Student: How does a binder hold a site where greasy side chains lie among charged ones? The target is a cytidine deaminase from Chloroflexota.

Target sequence: MEITQEEKAELIQRALEARKYVYAPYSNYAVGAALLTESGDIFHGVNVENASYPLSMCAERNAVFKSISRGHKKFKAIVVATENGGSPCGACRQVLSEFGLHTLVITVNGEGQPTLETTVGDLLPDAFRPQDLPTV

Starting binder, 70 residues: SRRERFARRLARRLAELAGPYGYTEANLLEMFRYMFKYEPEQMRYLLEAYEQGRMSMEEIAQYFFNLFMQ

Folding the sequences together gives this model.
Amino acid sequence: MEITQEEKAELIQRALEARKYVYAPYSNYAVGAALLTESGDIFHGVNVENASYPLSMCAERNAVFKSISRGHKKFKAIVVATENGGSPCGACRQVLSEFGLHTLVITVNGEGQPTLETTVGDLLPDAFRPQDLPTV
Amino acid sequence: SRRERFARRLARRLAELAGPYGYTEANLLEMFRYMFKYEPEQMRYLLEAYEQGRMSMEEIAQYFFNLFMQ
């Protein structure tokens, strides 16, 4: 599923802005996410750390569960913003895969530059392939 | 099951806290069912805390309200 350049730019901006509201006092690693639904709604997520480890939640899963709580389960794209543009973890990939393998996954660095553009299906470990790795 | 009863009580309380913001008990229940599947450590922790009286249903609902509804 393709997204427009306007949608992509808005998702990037929203993910970067969400990073400013991250509560990560233990790692000091801010992650923001912006999830675009097929209906056109955007749900942002931030990582939330808690001294009781089981209560911590990553930005990607925060955005997904927010969208489900509002009745949205069909996604077009997710943008994940970190300082260095890292990829979603395996748990976040598994949660995203529940709702479709064609969802676009875009990672950006702290300046908003894309570092990975792929799909949830390409990230799944049951069919690891070289294109699942970021190109430089 | 005890997970299902917990999820239903929690969804009801969170819907009450959320008021008219477009949240429904049904959508919240579905979200918590997915959370039991994909966040089992977190949900088990909260279920046990509730059963042992360490957290009330209201405290747990407020935690999720702060996490998802701001």
């Amino acid at each position: 599923m393709e997204i427009t350049q306007e949608e992509k730019a808005e998702l990037i901006q929203r993910a970067l802005e969400a990073r400013k509201y991250v509560y990560a006092p233990y790692s000091n690693y801010a992650v923001g996410a912006a999830l675009l639904t097929e209906s056109g709604d955007i749900f942002h997520g931030v990582n939330v750390e808690n001294a009781s480890y089981p209560l911590s939640m990553c930005a990607e899963r925060n955005a997904v569960f927010k969208s489900i709580s509002r009745g949205h389960k069909k996604f077009k794209a997710i943008v994940v913003a970190t300082e260095n543009g890292g990829s979603p973890c395996g748990a976040c990939r598994q949660v995203l895969s529940e709702f479709g393998l064609h969802t676009l996954v875009i990672t950006v660095n702290g300046e908003g530059q894309p570092t990975l553009e792929t799909t949830v299906g390409d990230l799944l470990p049951d069919a690891f392939r070289p294109q699942d790795l970021p190109t430089v | 099951s005890r997970r299902e009863r917990f999820a239903r009580r929690l969804a009801r309380r969170l819907a009450e806290l959320a008021g008219p913001y477009g949240y429904t008990e049904a959508n919240l229940l579905e979200m918590f069912r997915y959370m039991f599947k994909y966040e089992p450590e977190q949900m088990r922790y909260l279920l046990e805390a509730y059963e042992q009286g360490r957290m009330s249903m209201e405290e747990i609902a407020q935690y999720f309200f702060n996490l998802f509804m701001q």

Tutor: It must cover nonpolar surface without stranding charges. All structures and binding effects here are computed, not measured.

Student: Is complex formation favoured by the binder mutations N27A+K37R+Q42F?

Tutor: Disfavoured, the predictions say. Originally Asn27 touches target Ser69, Lys37 pairs with target Glu98, and Gln42 hydrogen-bonds to target Leu55's backbone. The variant has no reliable pose, so the cause is unclear.

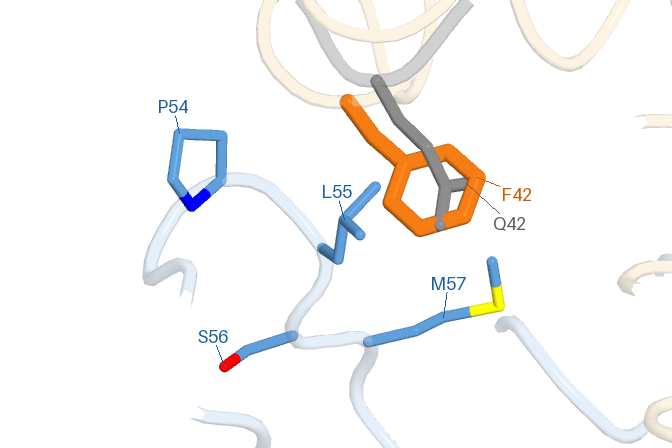
Q42F near target Pro54 and Leu55, with the old side chain gray, the new orange and target residues blue. Here and below, any dashes link polar atoms that lie close in one sampled model; some don't hold up in repeat predictions, and the text doesn't count them.

Student: Tell me whether N27S+Y34F affects binding.

Tutor: It seems to: predicted binding weakens. Tyr34, lying against target Ile68, Glu98 and Phe99, loses its hydroxyl while Asn27 shrinks. Without a dependable pose, either could matter.

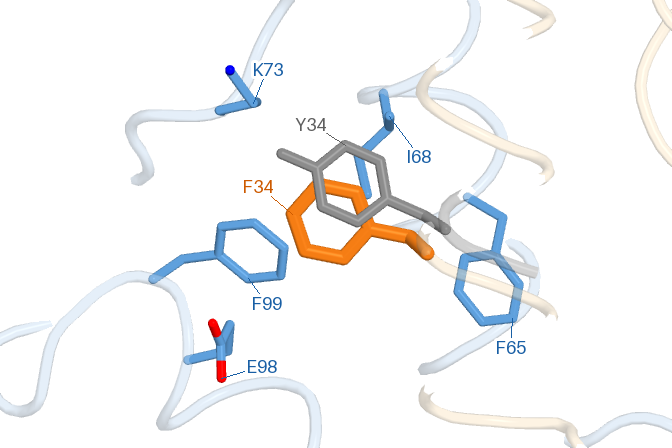
Y34F near target Ile68, Glu98 and Phe99.

Student: Does N27T+E39F improve complementarity?

Tutor: No, modelled binding worsens, and placement is uncertain. Phenylalanine cannot replace Glu39's salt bridge to target Arg61, though Asn27 changes too.

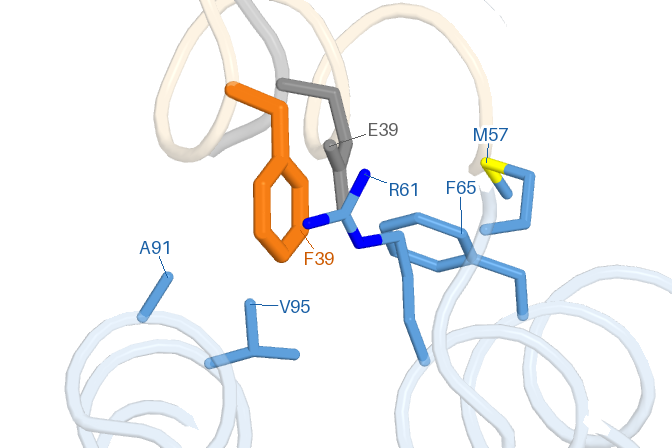
E39F near target Arg61 and Phe65.

Student: Would E30D+E58D+Y63F hurt the binder's grip?

Tutor: No, it is predicted to improve it, making this the best design so far. The shorter Asp30 keeps the salt bridge to target Lys73 but stops packing against it. Phe63 still rests on target Leu55, without tyrosine's hydrogen bond to that backbone. Binder position 58 makes no lasting contact either way. These contacts don't explain the gain, but all three mutations carry forward.

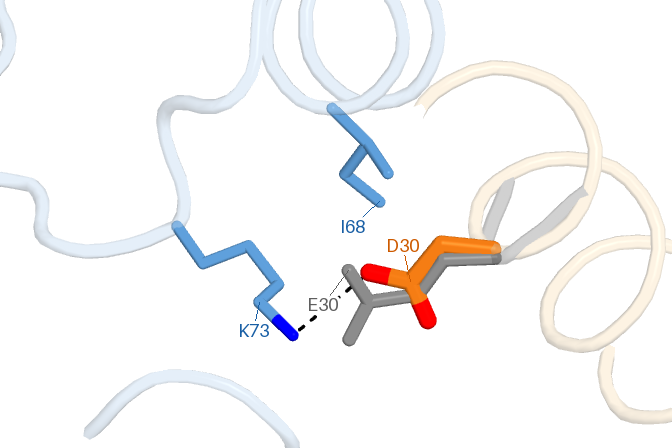
E30D near target Ile68 and Lys73.

Student: Which way does binding move with F63R+F68Y?

Tutor: Sharply downward in the model, with no trustworthy pose. Arg63 may put charge against target Leu55, while Tyr68 adds a hydroxyl where Phe68 nestles among target Met57, Asn62, Phe65 and Lys66.

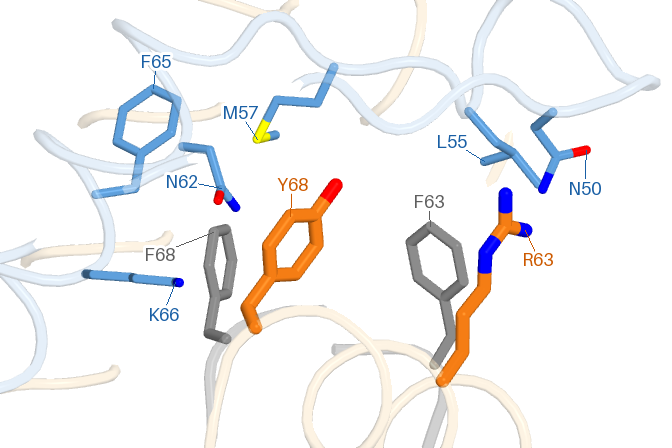
F63R+F68Y overlaid on the earlier pose, near target Leu55, Met57 and Phe65.

Student: Is complex formation favoured by E39R+F63Y?

Tutor: Strongly disfavoured, by prediction, and the binder has no clear placement. Tyr63 merely restores the starting residue, so suspicion falls on Arg39, which would face target Arg61 with a like charge.

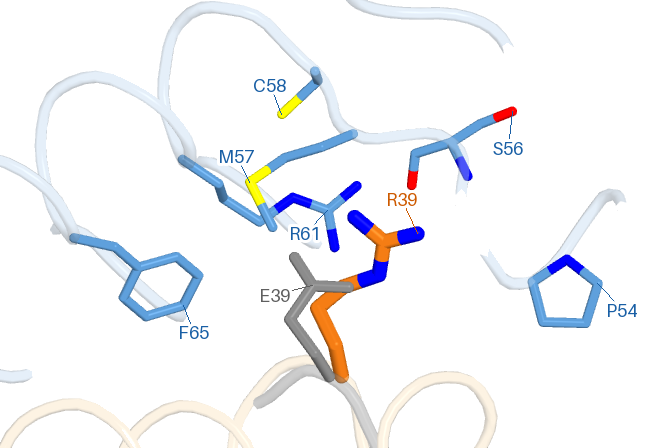
E39R overlaid on the earlier pose, near target Arg61 and Phe65.

Student: Does Y34W+E41Q affect binding?

Tutor: Apparently: computed binding weakens. Trp34 keeps target Ile68, Glu98 and Phe99 but loses tyrosine's contact with Lys73. Gln41 gives up a glancing touch on target Pro54, and binder Gln42 loses its hydrogen bond to target Leu55. The larger ring may shift the fit.

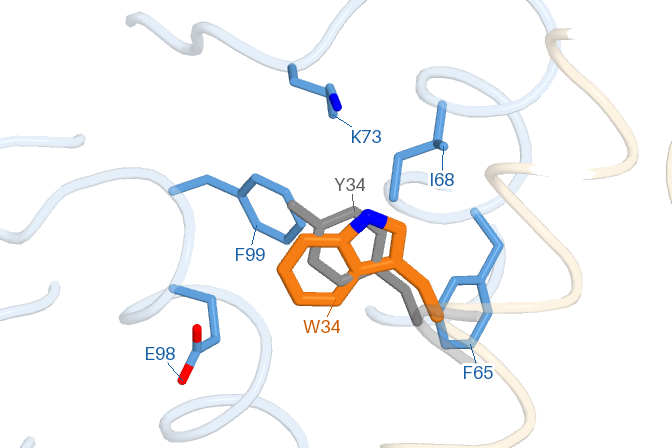
Y34W near target Ile68, Lys73 and Phe99.

Student: Does Y34Q+L67F improve the fit?

Tutor: No, predicted binding is far worse, with no settled pose. Gln34 removes a ring from target Ile68 and Phe99, and Phe67 may crowd target Val48 and Met57, where leucine fits.

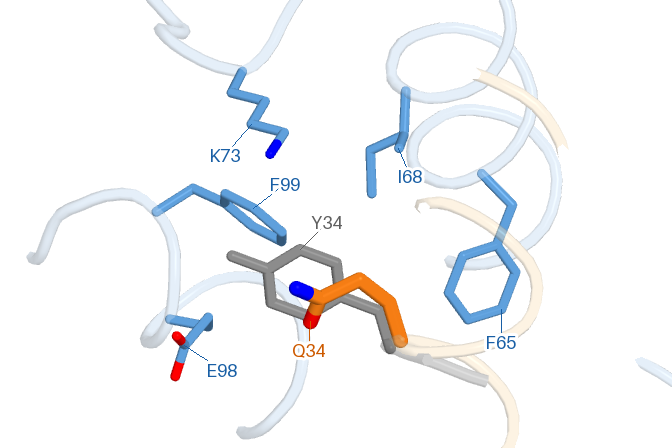
Y34Q near target Ile68 and Phe99.

Student: Would G22S+L67H hurt the grip?

Tutor: Yes, severely, according to the model, which cannot place it reliably. Histidine may be too polar for target Val48 and Met57. Gly22 only grazes target Arg70, but serine could constrain the binder's loop.

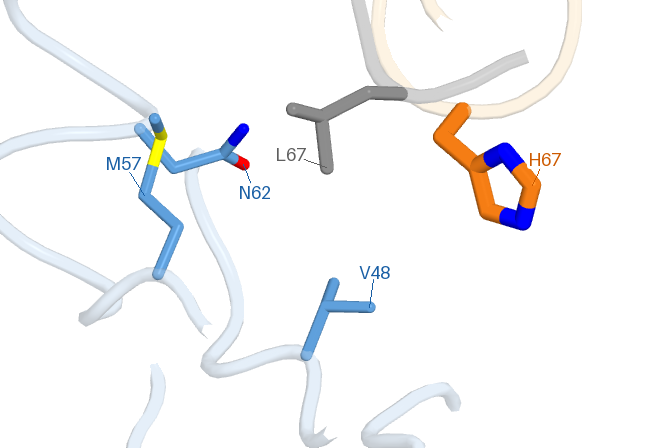
L67H overlaid on the earlier pose, near target Val48 and Met57.

Student: In which direction does Y23F+M31V+F68Y move binding?

Tutor: Steeply downward, as computed, and the pose is uncertain. Tyr23 loses its hydroxyl beside target Ser69 and Arg70, and Phe68 gains one. Valine may also lack Met31's reach across target Phe65, Ile68 and Ser69.

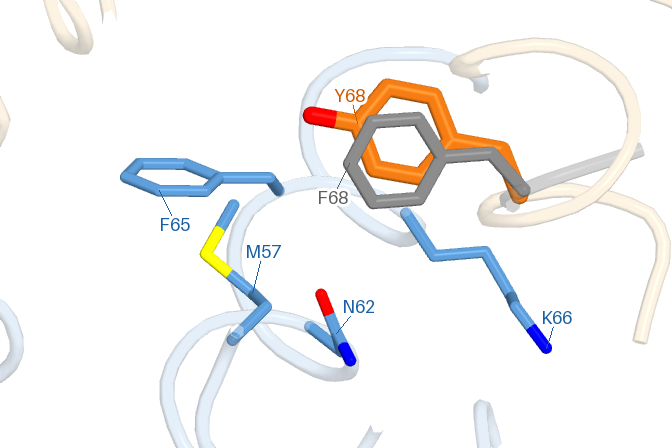
F68Y near target Met57, Asn62, Phe65 and Lys66.

Student: Is complex formation favoured by E41K+Y45F+L46I?

Tutor: It is predicted to be disfavoured. Phe45 still covers target Pro54 and Leu55, and Ile46 still meets Leu55. However, Tyr45's hydrogen bond to target Ser52 disappears, a plausible cost, and Lys41 finds no stable partner.

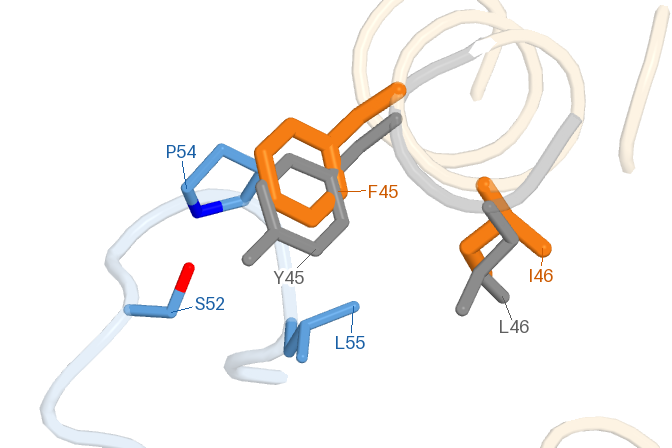
Y45F+L46I near target Ser52, Pro54 and Leu55.

Student: Tell me whether K37H+E39D+M69S affects binding.

Tutor: It seems to: modelled binding weakens greatly, leaving no credible pose. Mostly neutral histidine and shorter aspartate could compromise the salt bridges to target Glu98 and Arg61, respectively. Binder Met69 has no persistent contact to lose.

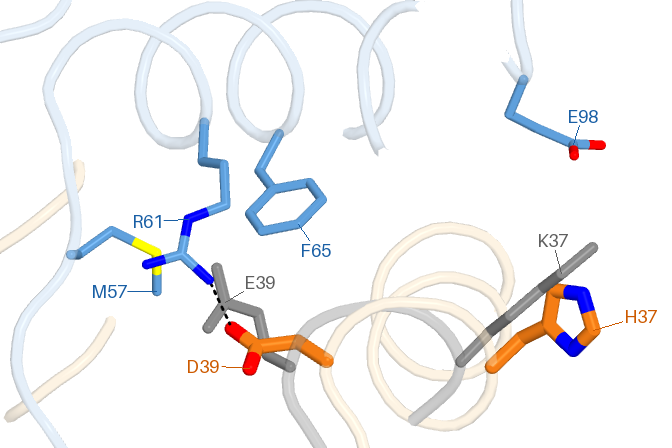
K37H+E39D near target Glu98 and Arg61.

Student: Does L28E+K37W+E41R improve complementarity?

Tutor: No, predicted binding is much worse, and placement is unresolved. Glu28 introduces charge where leucine lies against target Ser69, Trp37 cannot form a salt bridge with target Glu98, and Arg41 reverses a peripheral charge. Any could contribute.

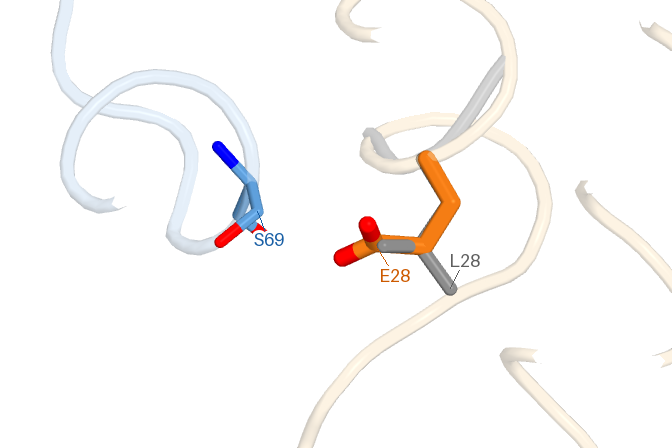
L28E overlaid on the earlier pose, near target Ser69.

Student: Would Y34Q+Y38F+E39D hurt the grip?

Tutor: Yes, it is expected to weaken it greatly, and no firm pose emerges. Besides losing the ring at binder position 34 and shortening Glu39, it removes the hydroxyl with which Tyr38 hydrogen-bonds to target Glu98.

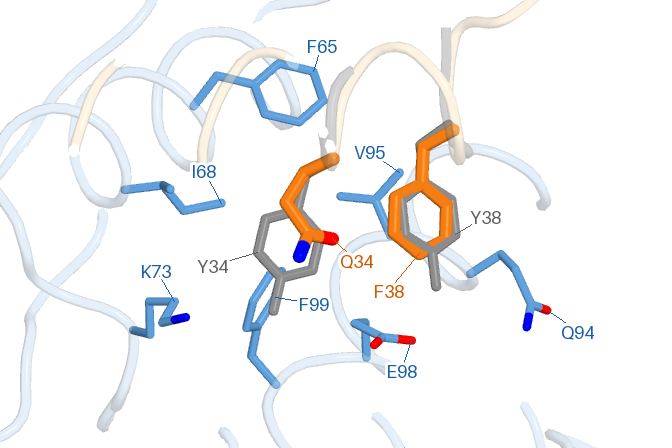
Y34Q+Y38F near target Ile68, Val95, Glu98 and Phe99.

Student: Which way does binding go with E41V+F68H?

Tutor: Far downward in the prediction, with no reliable placement. Glu41 has little contact to lose, so I suspect His68, a smaller, more polar ring for target Met57 and Phe65.

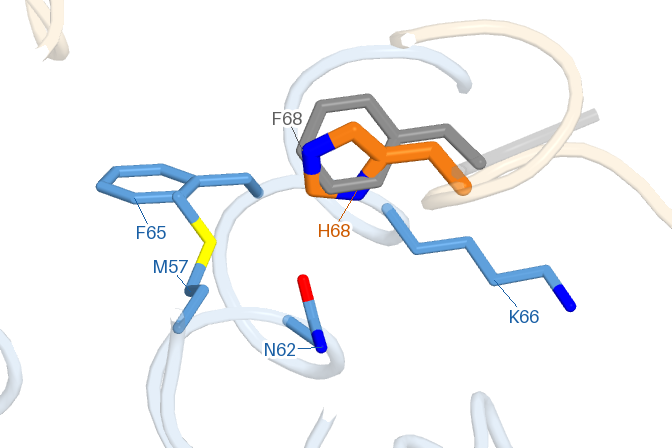
F68H near target Met57 and Phe65.

Student: Is complex formation favoured by E39F+Y45M+F68S?

Tutor: Heavily disfavoured in the model, with the pose in doubt. It removes the charge facing target Arg61, the hydroxyl bonded to target Ser52 and the ring against target Phe65. Their costs cannot be separated.

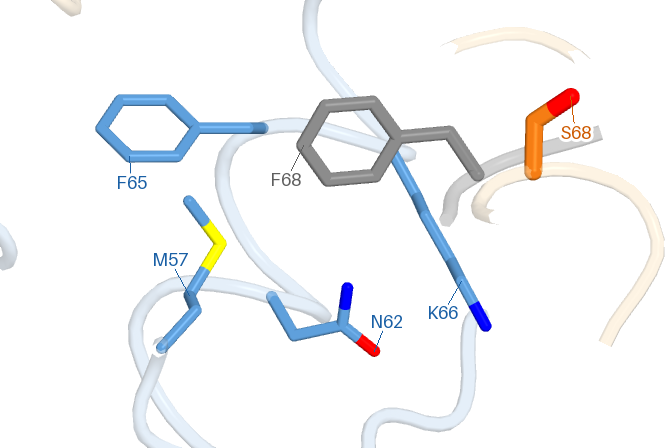
F68S overlaid on the earlier pose, near target Met57 and Phe65.

Student: Does L67M+F68R affect binding?

Tutor: It seems to: computed binding falls sharply, without a convincing pose. Met67 stays nonpolar, but Arg68 would bring positive charge near target Met57, Phe65 and Lys66, probably the harsher change.

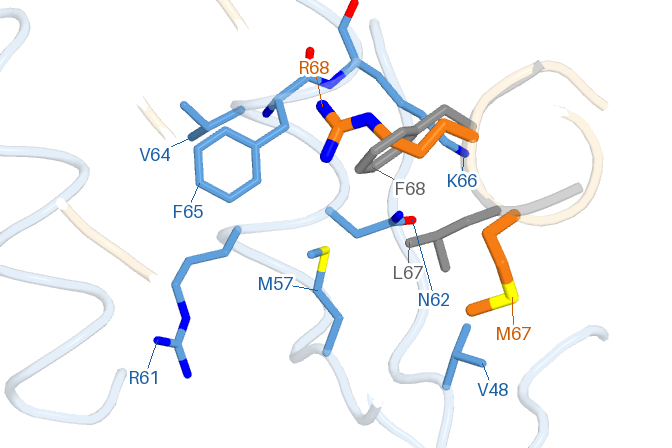
L67M+F68R overlaid on the earlier pose, near target Val48, Met57 and Lys66.

Student: Does K37R+Q42M improve complementarity?

Tutor: Yes, predicted binding improves greatly, and both mutations are kept. Arg37 preserves the salt bridge to target Glu98. Met42 trades glutamine's hydrogen bonds to the backbone of target Pro54 and Leu55 for packing against Leu55 and Met57. Its flexible, nonpolar chain may suit that patch better than either glutamine or the rigid phenylalanine in N27A+K37R+Q42F, though neither mutation is tested alone.

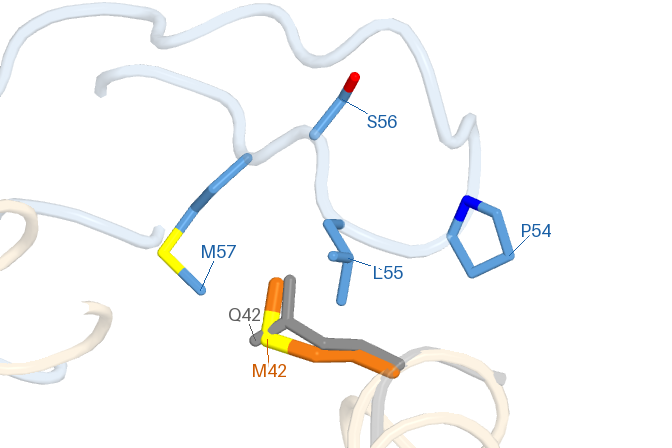
Q42M near target Pro54, Leu55 and Met57.

Student: Which design is best overall?

Tutor: That one, carrying E30D+K37R+Q42M+E58D+Y63F. It is predicted to bind far better than the start, with a confidently modelled interface.

Final binder: SRRERFARRLARRLAELAGPYGYTEANLLDMFRYMFRYEPEMMRYLLEAYEQGRMSMDEIAQFFFNLFMQ

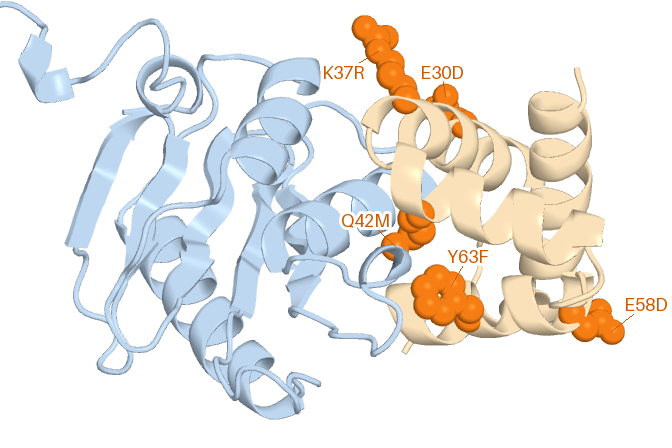
The final complex, target pale blue and binder pale orange, with side chains differing from the start as orange spheres.

Student: So what does this target want?

Tutor: The predictions favour nonpolar binder residues Met42, Leu46, Phe63, Leu67 and Phe68 over the target's Val48, Leu55, Met57 and Phe65, with binder Met31 and Tyr34 covering target Ile68. They favour complementary charges: binder Asp30, Arg37 and Glu39 opposite target Lys73, Glu98 and Arg61. Binder Tyr38 and Tyr45 combine packing with hydrogen bonds to target Glu98 and Ser52.

They argue against removing those hydroxyls, reversing or shortening Glu39, putting polar groups at binder positions 67 and 68, or replacing Tyr34 or Asn27. Every design changes several residues, so these single-position preferences remain inferences.